# Substitutions in a minibinder against a Mycobacteriales NYN domain-containing protein

The target is an NYN domain-containing protein from Mycobacteriales.

Target sequence: MASPANMPRRQAERIGVFIDYENVRRSARSAFLDYGAEAHEGMVDPVELAKRVCARRQRPSTLGKVYVYRGRPSTEHQPRMASYFDKFRSLWERQAACKLRARELRYDFEDDGTFRAREKGIDVWLATDLIAAALGTSFDALVVVSSDTDLLPAVEYVLYDTPMHVEVATWGASGCYPLYVREELELGRKRPFCHYLSEDDFRDTRQDGYFG

Starting binder sequence: MSLEEAFDEIFEEYPEEGREIFRNGTEEDLVEFLKRYYNKEFDVDFSEEQMRTLLAVLLEIIREIAER

Co-folded model of the target and the binder:
């Protein structure tokens, strides 16, 4: 068998990117925009963001697929927001590399008729896809884009219990923390490499045309 | 959150076949569905054992999240 020193250079790594979209949108809005900025102003083009992550890796990399996990506003409760969601779903999925995983939001109603909308099952769906990808061979590395600690168990399974290389990414800003367990790091265990995405990365990938 | 609740939330947006198998099928039917689904999604020839591992790990993750 040829030794590694005699083999040709490897081709670019094929990357699977898994985006916890609402975490990313809210965190960017909080980190980089003025207090009172509208919710949509934190939106990024998920394909451009995934390409940016791939470009930041030290090894030559190409985007294989980007999976976007996002709650869908109810047509009944938020018909205009549901319409905008469907517009961006169509726009993003026009690119073959992009898959949107959508699940309808859960609504909690108050006595005065106001409501709170929240995601349900999005974390579980991301975790399921991530672990399935880790058990397979479609990608050379996986990147999870989120600071939501509910994703820690899935990232840890891939890191510690599979041979798949996993990385994480978050905004490099106050209040945005990489996905790792500090106690495990202090015990000498590995942590996933973390991409700290800058304000420039946010501004260069901002979603055009929300109200245009 | 129970495994049933997790599957309901995962498969609500998936093809009706997956929801039907979850409701009326066996674990083996579900494993075969997941194998077909992820074989297509990732262009890989997954084994039944890999899909059983996926289910087992998912259950552990759901329990760990619930404990937080």
């Amino acid at each position: 068998m040829a030794s590694p020193a005699n083999m040709p250079r490897r081709q670019a790594e094929r990357i699977g990117v898994f985006i916890d979209y609402e975490n990313v949108r809210r965190s960017a809005r909080s980190a980089f925009l003025d207090y009172g900025a509208e919710a949509h102003e934190g939106m990024v083009d998920p394909v451009e963001l995934a390409k940016r992550v791939c470009a930041r890796r030290q090894r030559p990399s190409t985007l294989g697929k980007v999976y976007v996990y996002r709650g869908r506003p109810s047509t009944e409760h938020q018909p205009r927001m549901a319409s905008y969601f469907d517009k961006f779903r169509s726009l993003w999925e026009r690119q073959a590399a992009c898959k949107l995983r959508a699940r309808e939001l859960r609504y909690d109603f108050e006595d005065d008729g106001t409501f709170r909308a929240r995601e349900k099952g999005i974390d579980v769906w991301l975790a399921t896809d991530l672990i399935a990808a880790a058990l397979g061979t479609s990608f050379d590395a996986l990147v999870v884009v989120s600071s939501d600690t509910d994703l820690l168990p899935a990232v840890e399974y891939v890191l510690y219990d599979t041979p798949m290389h996993v990385e994480v990414a978050t905004w490099g800003a106050s209040g945005c923390y990489p996905l790792y367990v500090r106690e495990e790091l202090e015990l000498g265990r590995k942590r996933p490499f973390c991409h700290y995405l800058s304000e420039d990365d946010f501004r260069d990938t901002r979603q055009d045309g929300y109200f245009g | 959150m129970s495994l049933e609740e997790a599957f309901d939330e995962i498969f609500e947006e998936y093809p009706e076949e997956g929801r039907e198998i979850f409701r009326n099928g066996t674990e083996e039917d579900l494993v075969e569905f997941l194998k077909r689904y992820y074989n297509k999604e990732f262009d890989v020839d997954f084994s039944e054992e890999q899909m059983r591992t996926l289910l087992a790990v998912l259950l552990e993750i759901i329990r760990e999240i619930a404990e937080r």

All structures and effects on binding described here are computational predictions, not laboratory measurements.

1. Thr53→Asn + Ile61→Trp is compared with the starting binder, which is the reference until a variant surpasses it. Binder Thr53 grazes target Leu135 and Tyr157, and Ile61 packs against target Pro153 and Ala154. Predicted affinity falls sharply. Asn53 makes no lasting contact, Trp61 moves to target Val124, and the binder shifts, losing the contacts of its Tyr38 with target Thr128 and Asp129. The indole may be too bulky for the original site, although Asn53 could also contribute.

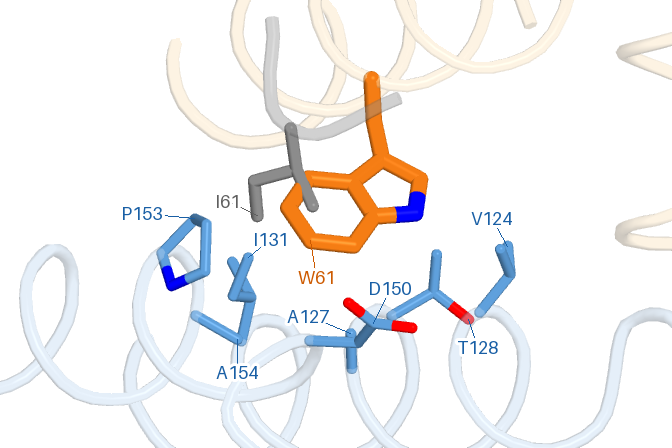
Ile61→Trp near target Val124, Pro153 and Ala154, with the old side chain gray, the new one orange and target residues blue. Dashes in these pictures mark polar contacts in a single prediction; the text counts only contacts that most of the models share.

2. Phe46→Met + Leu54→Phe alters a loop residue lying on target Leu135 and Gly136 and a helix residue packed against target Thr128, Ile131 and Ala132. The variant is a much poorer predicted binder. Met46 retains only Leu135, and Phe54 trades Thr128 for Leu135. Both remain hydrophobic, which suggests that shape matters on this surface as well as nonpolar character.

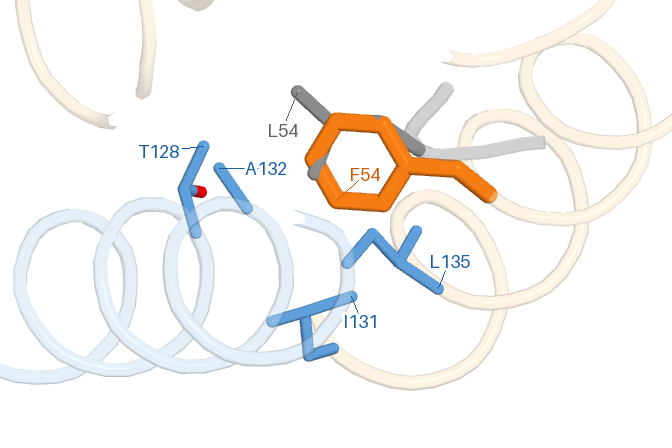
Leu54→Phe with target Thr128, Ile131, Ala132 and Leu135.

3. Glu41→Asp + Leu54→Lys changes the same leucine along with a glutamate that hydrogen-bonds to target Tyr67 and forms salt bridges with target Lys99 and Arg101. The pair is computed to be strongly unfavorable. No reliable binding arrangement emerges, so new contacts cannot be assigned. Lysine would bring charge onto a largely nonpolar patch, and the shorter aspartate may not reach the glutamate's partners.

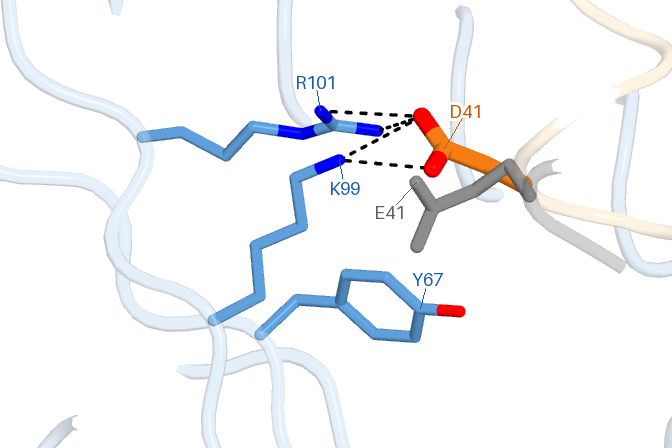
Glu41→Asp with target Tyr67, Lys99 and Arg101.

4. Ile61→Lys + Ile65→Lys replaces the isoleucine on target Pro153 and Ala154 and another that only brushes target Asp150. This is predicted to impair binding severely. Lys61 makes marginal contact with target Ala127 and Pro153, while Lys65 lies against target Val124 and forms no salt bridge with Asp150. Hydrophobic packing appears to be lost without electrostatic compensation.

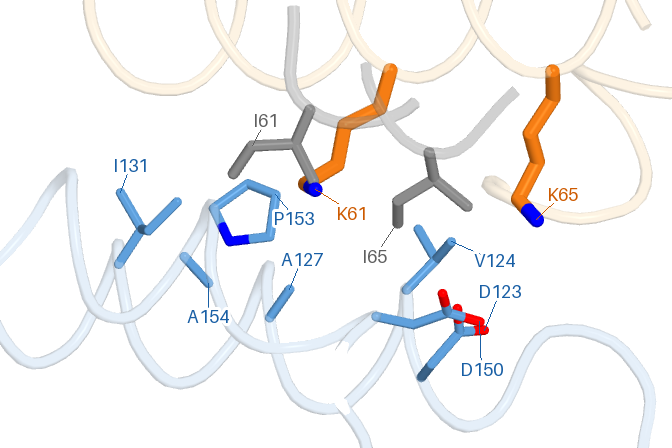
Ile61→Lys + Ile65→Lys near target Val124, Ala127, Asp150, Pro153 and Ala154.

5. In Ala6→Ser + Glu13→Asp, the original alanine lightly touches target Val124 and the glutamate rests on target Trp125. Predicted affinity is essentially unchanged. Ser6 has no persistent partner, and Asp13 exchanges the tryptophan contact for a salt bridge with target Arg103. The gain and loss may offset each other. The starting binder remains the reference.

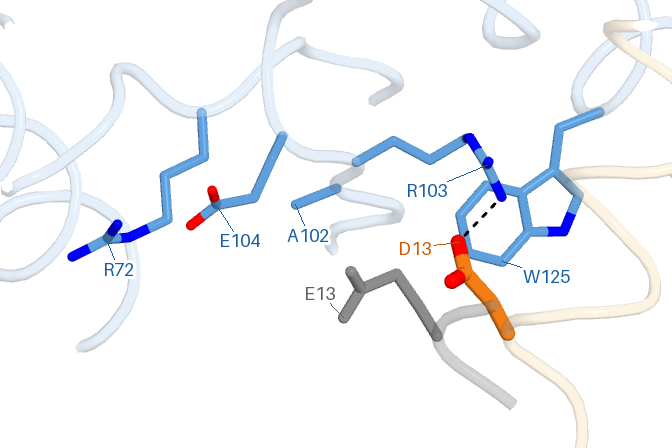
Glu13→Asp near target Arg103 and Trp125.

6. Glu13→Tyr + Glu41→Asn removes the glutamate on target Trp125 and the one engaging target Tyr67, Lys99 and Arg101. The result is a poorer predicted binder. Tyr13 packs against target Arg103, Gly121 and Trp125 and hydrogen-bonds to Arg103 and the backbone of target Lys120 through Ile122. Asn41 keeps only a hydrogen bond to Arg101. Losing the charge at position 41 plausibly outweighs the tyrosine's added contacts.

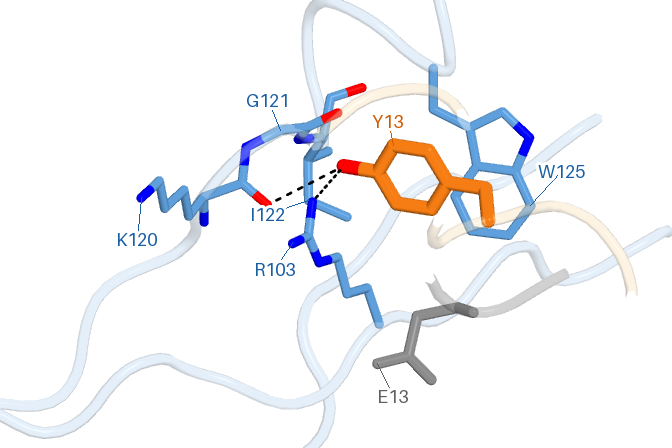
Glu13→Tyr with target Arg103, Lys120, Gly121, Ile122 and Trp125, the old binder superposed on the new pose.

7. Tyr38→Arg + Val57→Phe involves a tyrosine that covers target Thr128, Asp129 and Ala132 and hydrogen-bonds to Asp129, and a valine set against target Ile131 and Tyr157. Predicted affinity falls steeply, and the binder's placement becomes uncertain. Arginine could in principle pair with Asp129 but lacks the ring's packing surface, while phenylalanine may crowd the valine's site.

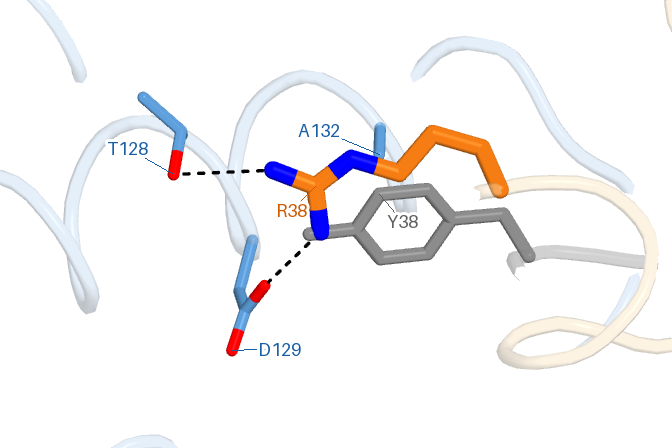
Tyr38→Arg with target Thr128, Asp129 and Ala132.

8. Glu13→Asp + Glu41→Ala again changes the residue on target Trp125 and the partner of target Tyr67, Lys99 and Arg101. The combination is computed to be unfavorable. Asp13 contacts Trp125 and forms a salt bridge with target Arg103, whereas Ala41 scarcely reaches Tyr67 and Arg101. Because Asp13 is tolerated in variant 5, the loss of Glu41's polar network is the likelier cause.

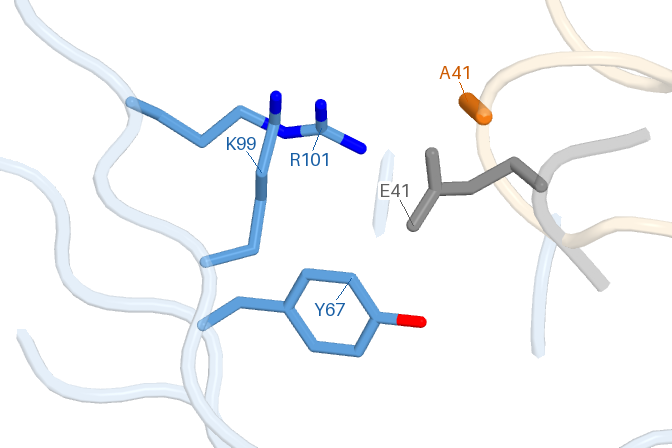
Glu41→Ala with target Tyr67, Lys99 and Arg101.

9. Tyr38→Gln + Gln50→Tyr replaces the ring over target Thr128, Asp129 and Ala132 and an amide that hydrogen-bonds to the backbone of target Leu135. Binding is predicted to be greatly impaired, and the model yields no dependable complex. As in variant 7, position 38 loses its aromatic surface, but a bulkier residue at position 50 could also be responsible.

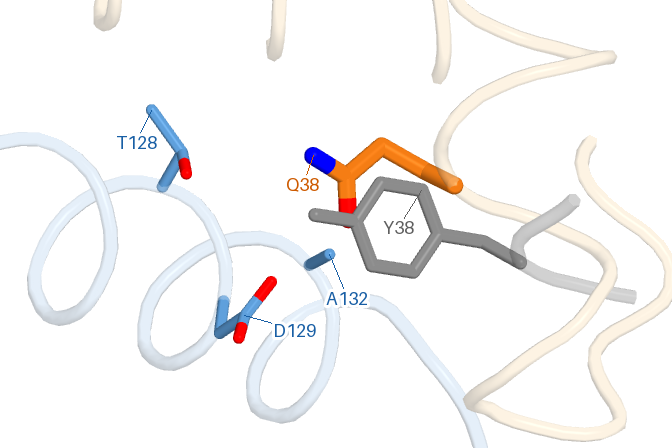
Tyr38→Gln with target Thr128, Asp129 and Ala132.

10. Glu13→Lys + Phe42→Leu alters the contact with target Trp125 and a ring nestled among target Tyr67, Ala132, Ala133, Ser138 and Phe139. A large fall in predicted affinity follows. Lys13 finds no stable partner, and Leu42 touches target Tyr67, Asp129 and Ala132 but no longer Ala133, Ser138 or Phe139. Leucine probably underfills this pocket, and lysine may be repelled by target Arg103.

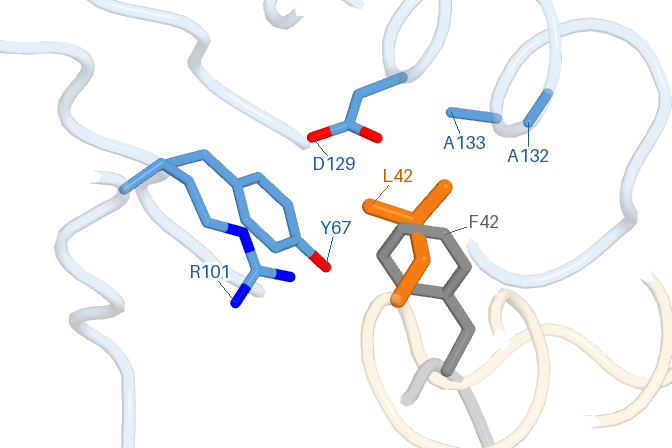
Phe42→Leu with target Tyr67, Asp129, Ala132 and Ala133, the old binder superposed on the new pose.

11. Glu9→Met + Val44→Glu changes a glutamate that lies on target Arg103 and Lys120, its backbone hydrogen-bonded to Arg103, and a loop valine that skims target Gly136, Thr137 and Ser138. Predicted affinity rises. Met9 packs against target Arg103, Gly121 and Trp125, while Glu44 hydrogen-bonds to the side chains and backbone of Thr137 and Ser138. Methionine seems suited to the tryptophan's surface and the carboxylate to the loop's hydrogen-bond donors, though their contributions cannot be separated. This variant becomes the reference.

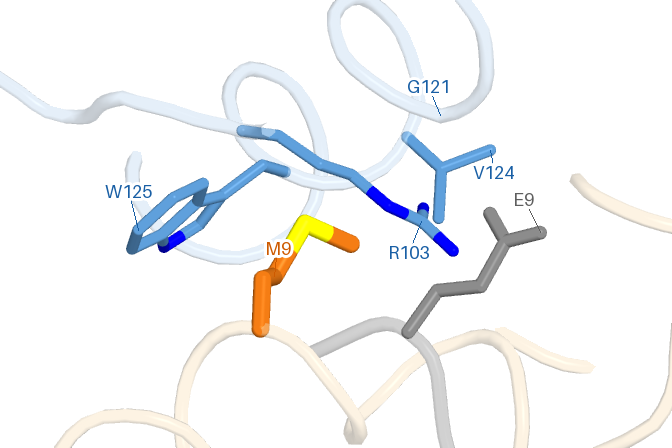
Glu9→Met with target Arg103, Gly121, Val124 and Trp125, the old binder superposed on the new pose.

12. Asp8→Val + Ile61→Leu replaces an aspartate now salt-bridged to target Arg103 and the isoleucine on target Pro153 and Ala154. The variant is a better predicted binder. Val8 packs against target Arg103, Gly121 and Trp125, binder Met9 gains contact with target Thr128, and Leu61 keeps the isoleucine's partners. Broader nonpolar coverage around Trp125 may outweigh the lost salt bridge, or leucine may simply fit better. Both substitutions join Met9 and Glu44 in the new reference.

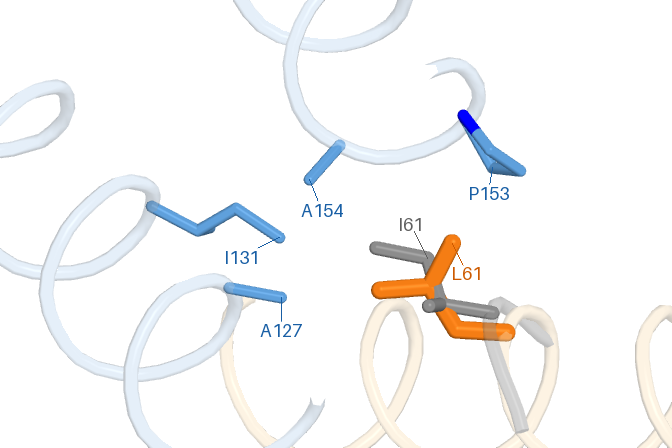
Ile61→Leu with target Ala127, Ile131, Pro153 and Ala154.

13. Ala6→Leu + Phe42→Tyr enlarges a residue at the margin of target Val124 and the ring packed against target Tyr67, Ala132, Ala133 and Phe139. These substitutions are predicted to impair binding. Leu6 remains peripheral. Tyr42 keeps the packing and hydrogen-bonds to the backbone of target Asp129, but its own backbone bond to target Ser138 disappears. Binder Val8 also leaves target Gly121 and Trp125, so accommodating the hydroxyl or the leucine may disturb the wider fit.

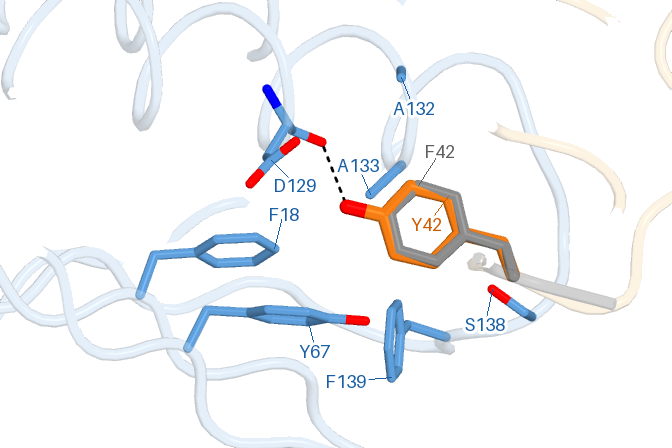
Phe42→Tyr with target Tyr67, Asp129, Ala132, Ala133, Ser138 and Phe139.

14. Met9→Val + Leu58→Arg changes the methionine spanning target Trp125 and Thr128 and a leucine that also rests on Thr128. The pair is computed to be highly unfavorable, leaving the binding mode unresolved. Valine may lack methionine's reach, and arginine would place a large charged group where nonpolar side chains meet the target helix.

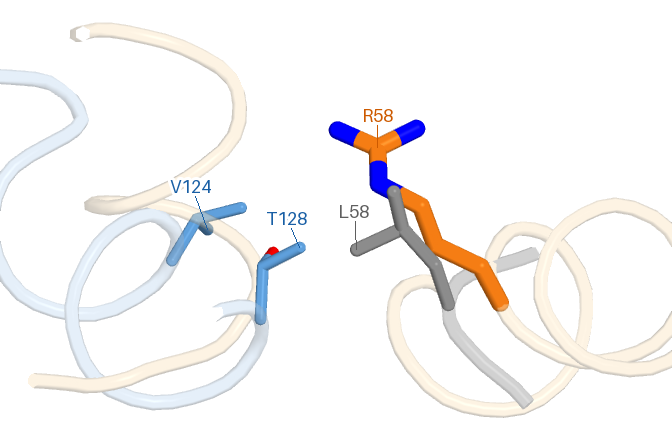
Leu58→Arg with target Val124 and Thr128, the variant superposed on the earlier design's pose.

15. Phe42→Tyr + Leu54→Ile alters the ring in the target's Tyr67–Phe139 pocket and the leucine on target Thr128, Ile131 and Ala132. Predicted affinity falls markedly. Tyr42 hydrogen-bonds to target Asp129 but loses target Ala133 and Phe139, and Ile54 gives up the leucine's partners for target Leu135. The decline exceeds that of variant 13, which also carries Tyr42, suggesting that β-branched isoleucine fits poorly here.

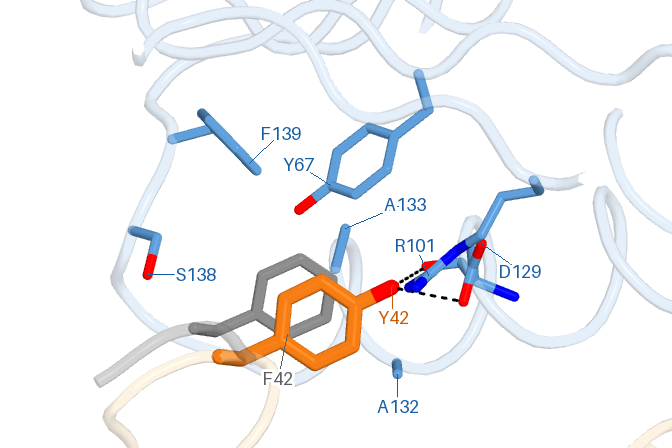
Phe42→Tyr with target Tyr67, Arg101, Asp129, Ala132, Ala133 and Phe139.

16. Gln50→Ile + Thr53→Leu replaces the glutamine hydrogen-bonded to the backbone of target Leu135 and the threonine now packed against that residue. This is a far poorer predicted binder, with no well-defined position on the target. Isoleucine cannot supply the side-chain hydrogen bond, and leucine may be too large for position 53, but neither explanation is tested alone.

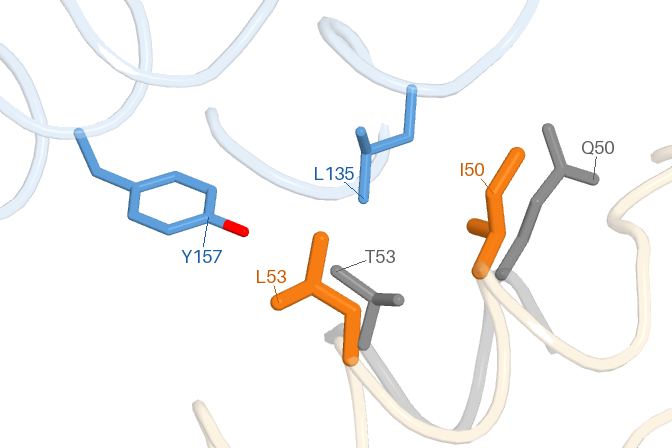
Gln50→Ile + Thr53→Leu with target Leu135 and Tyr157.

The best design overall is variant 12, carrying Asp8→Val + Glu9→Met + Val44→Glu + Ile61→Leu. It is a much better predicted binder than the starting design, and its interface is modelled with confidence.

Final binder sequence: MSLEEAFVMIFEEYPEEGREIFRNGTEEDLVEFLKRYYNKEFDEDFSEEQMRTLLAVLLELIREIAER

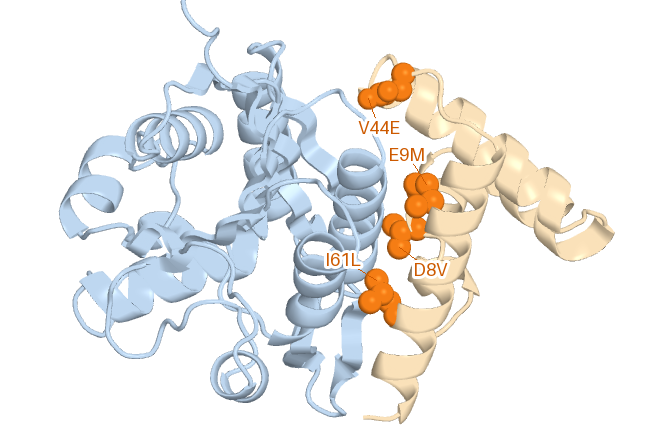
The whole final complex, with the target pale blue, the binder pale orange and the side chains that differ from the start as orange spheres.

Because every variant pairs substitutions, preferences at single positions are inferences. The predictions favor closely fitted hydrophobic side chains along the target helix running from Val124 to Leu135. Binder Val8 and Met9 cover target Trp125, while Leu54, Val57 and Leu58 lie along target Thr128, Ile131 and Ala132. Binder position 61 suits a medium aliphatic residue such as leucine against target Pro153 and Ala154. Aromatic rings are favored at binder position 38, where tyrosine also bonds to target Asp129, and at position 42, where phenylalanine sits between target Tyr67 and Phe139.

Around this core, the predictions favor polar side chains that reach specific partners: binder Glu41 for target Lys65, Tyr67, Lys99 and Arg101, Glu44 for target Thr137 and Ser138, and Gln50 for the backbone of target Leu135. They argue against positive charge at binder positions 38, 54, 58 and 61, larger rings at 54, 57 and 61, shortening or neutralizing Glu41, and even conservative replacements of Phe42 and Leu54.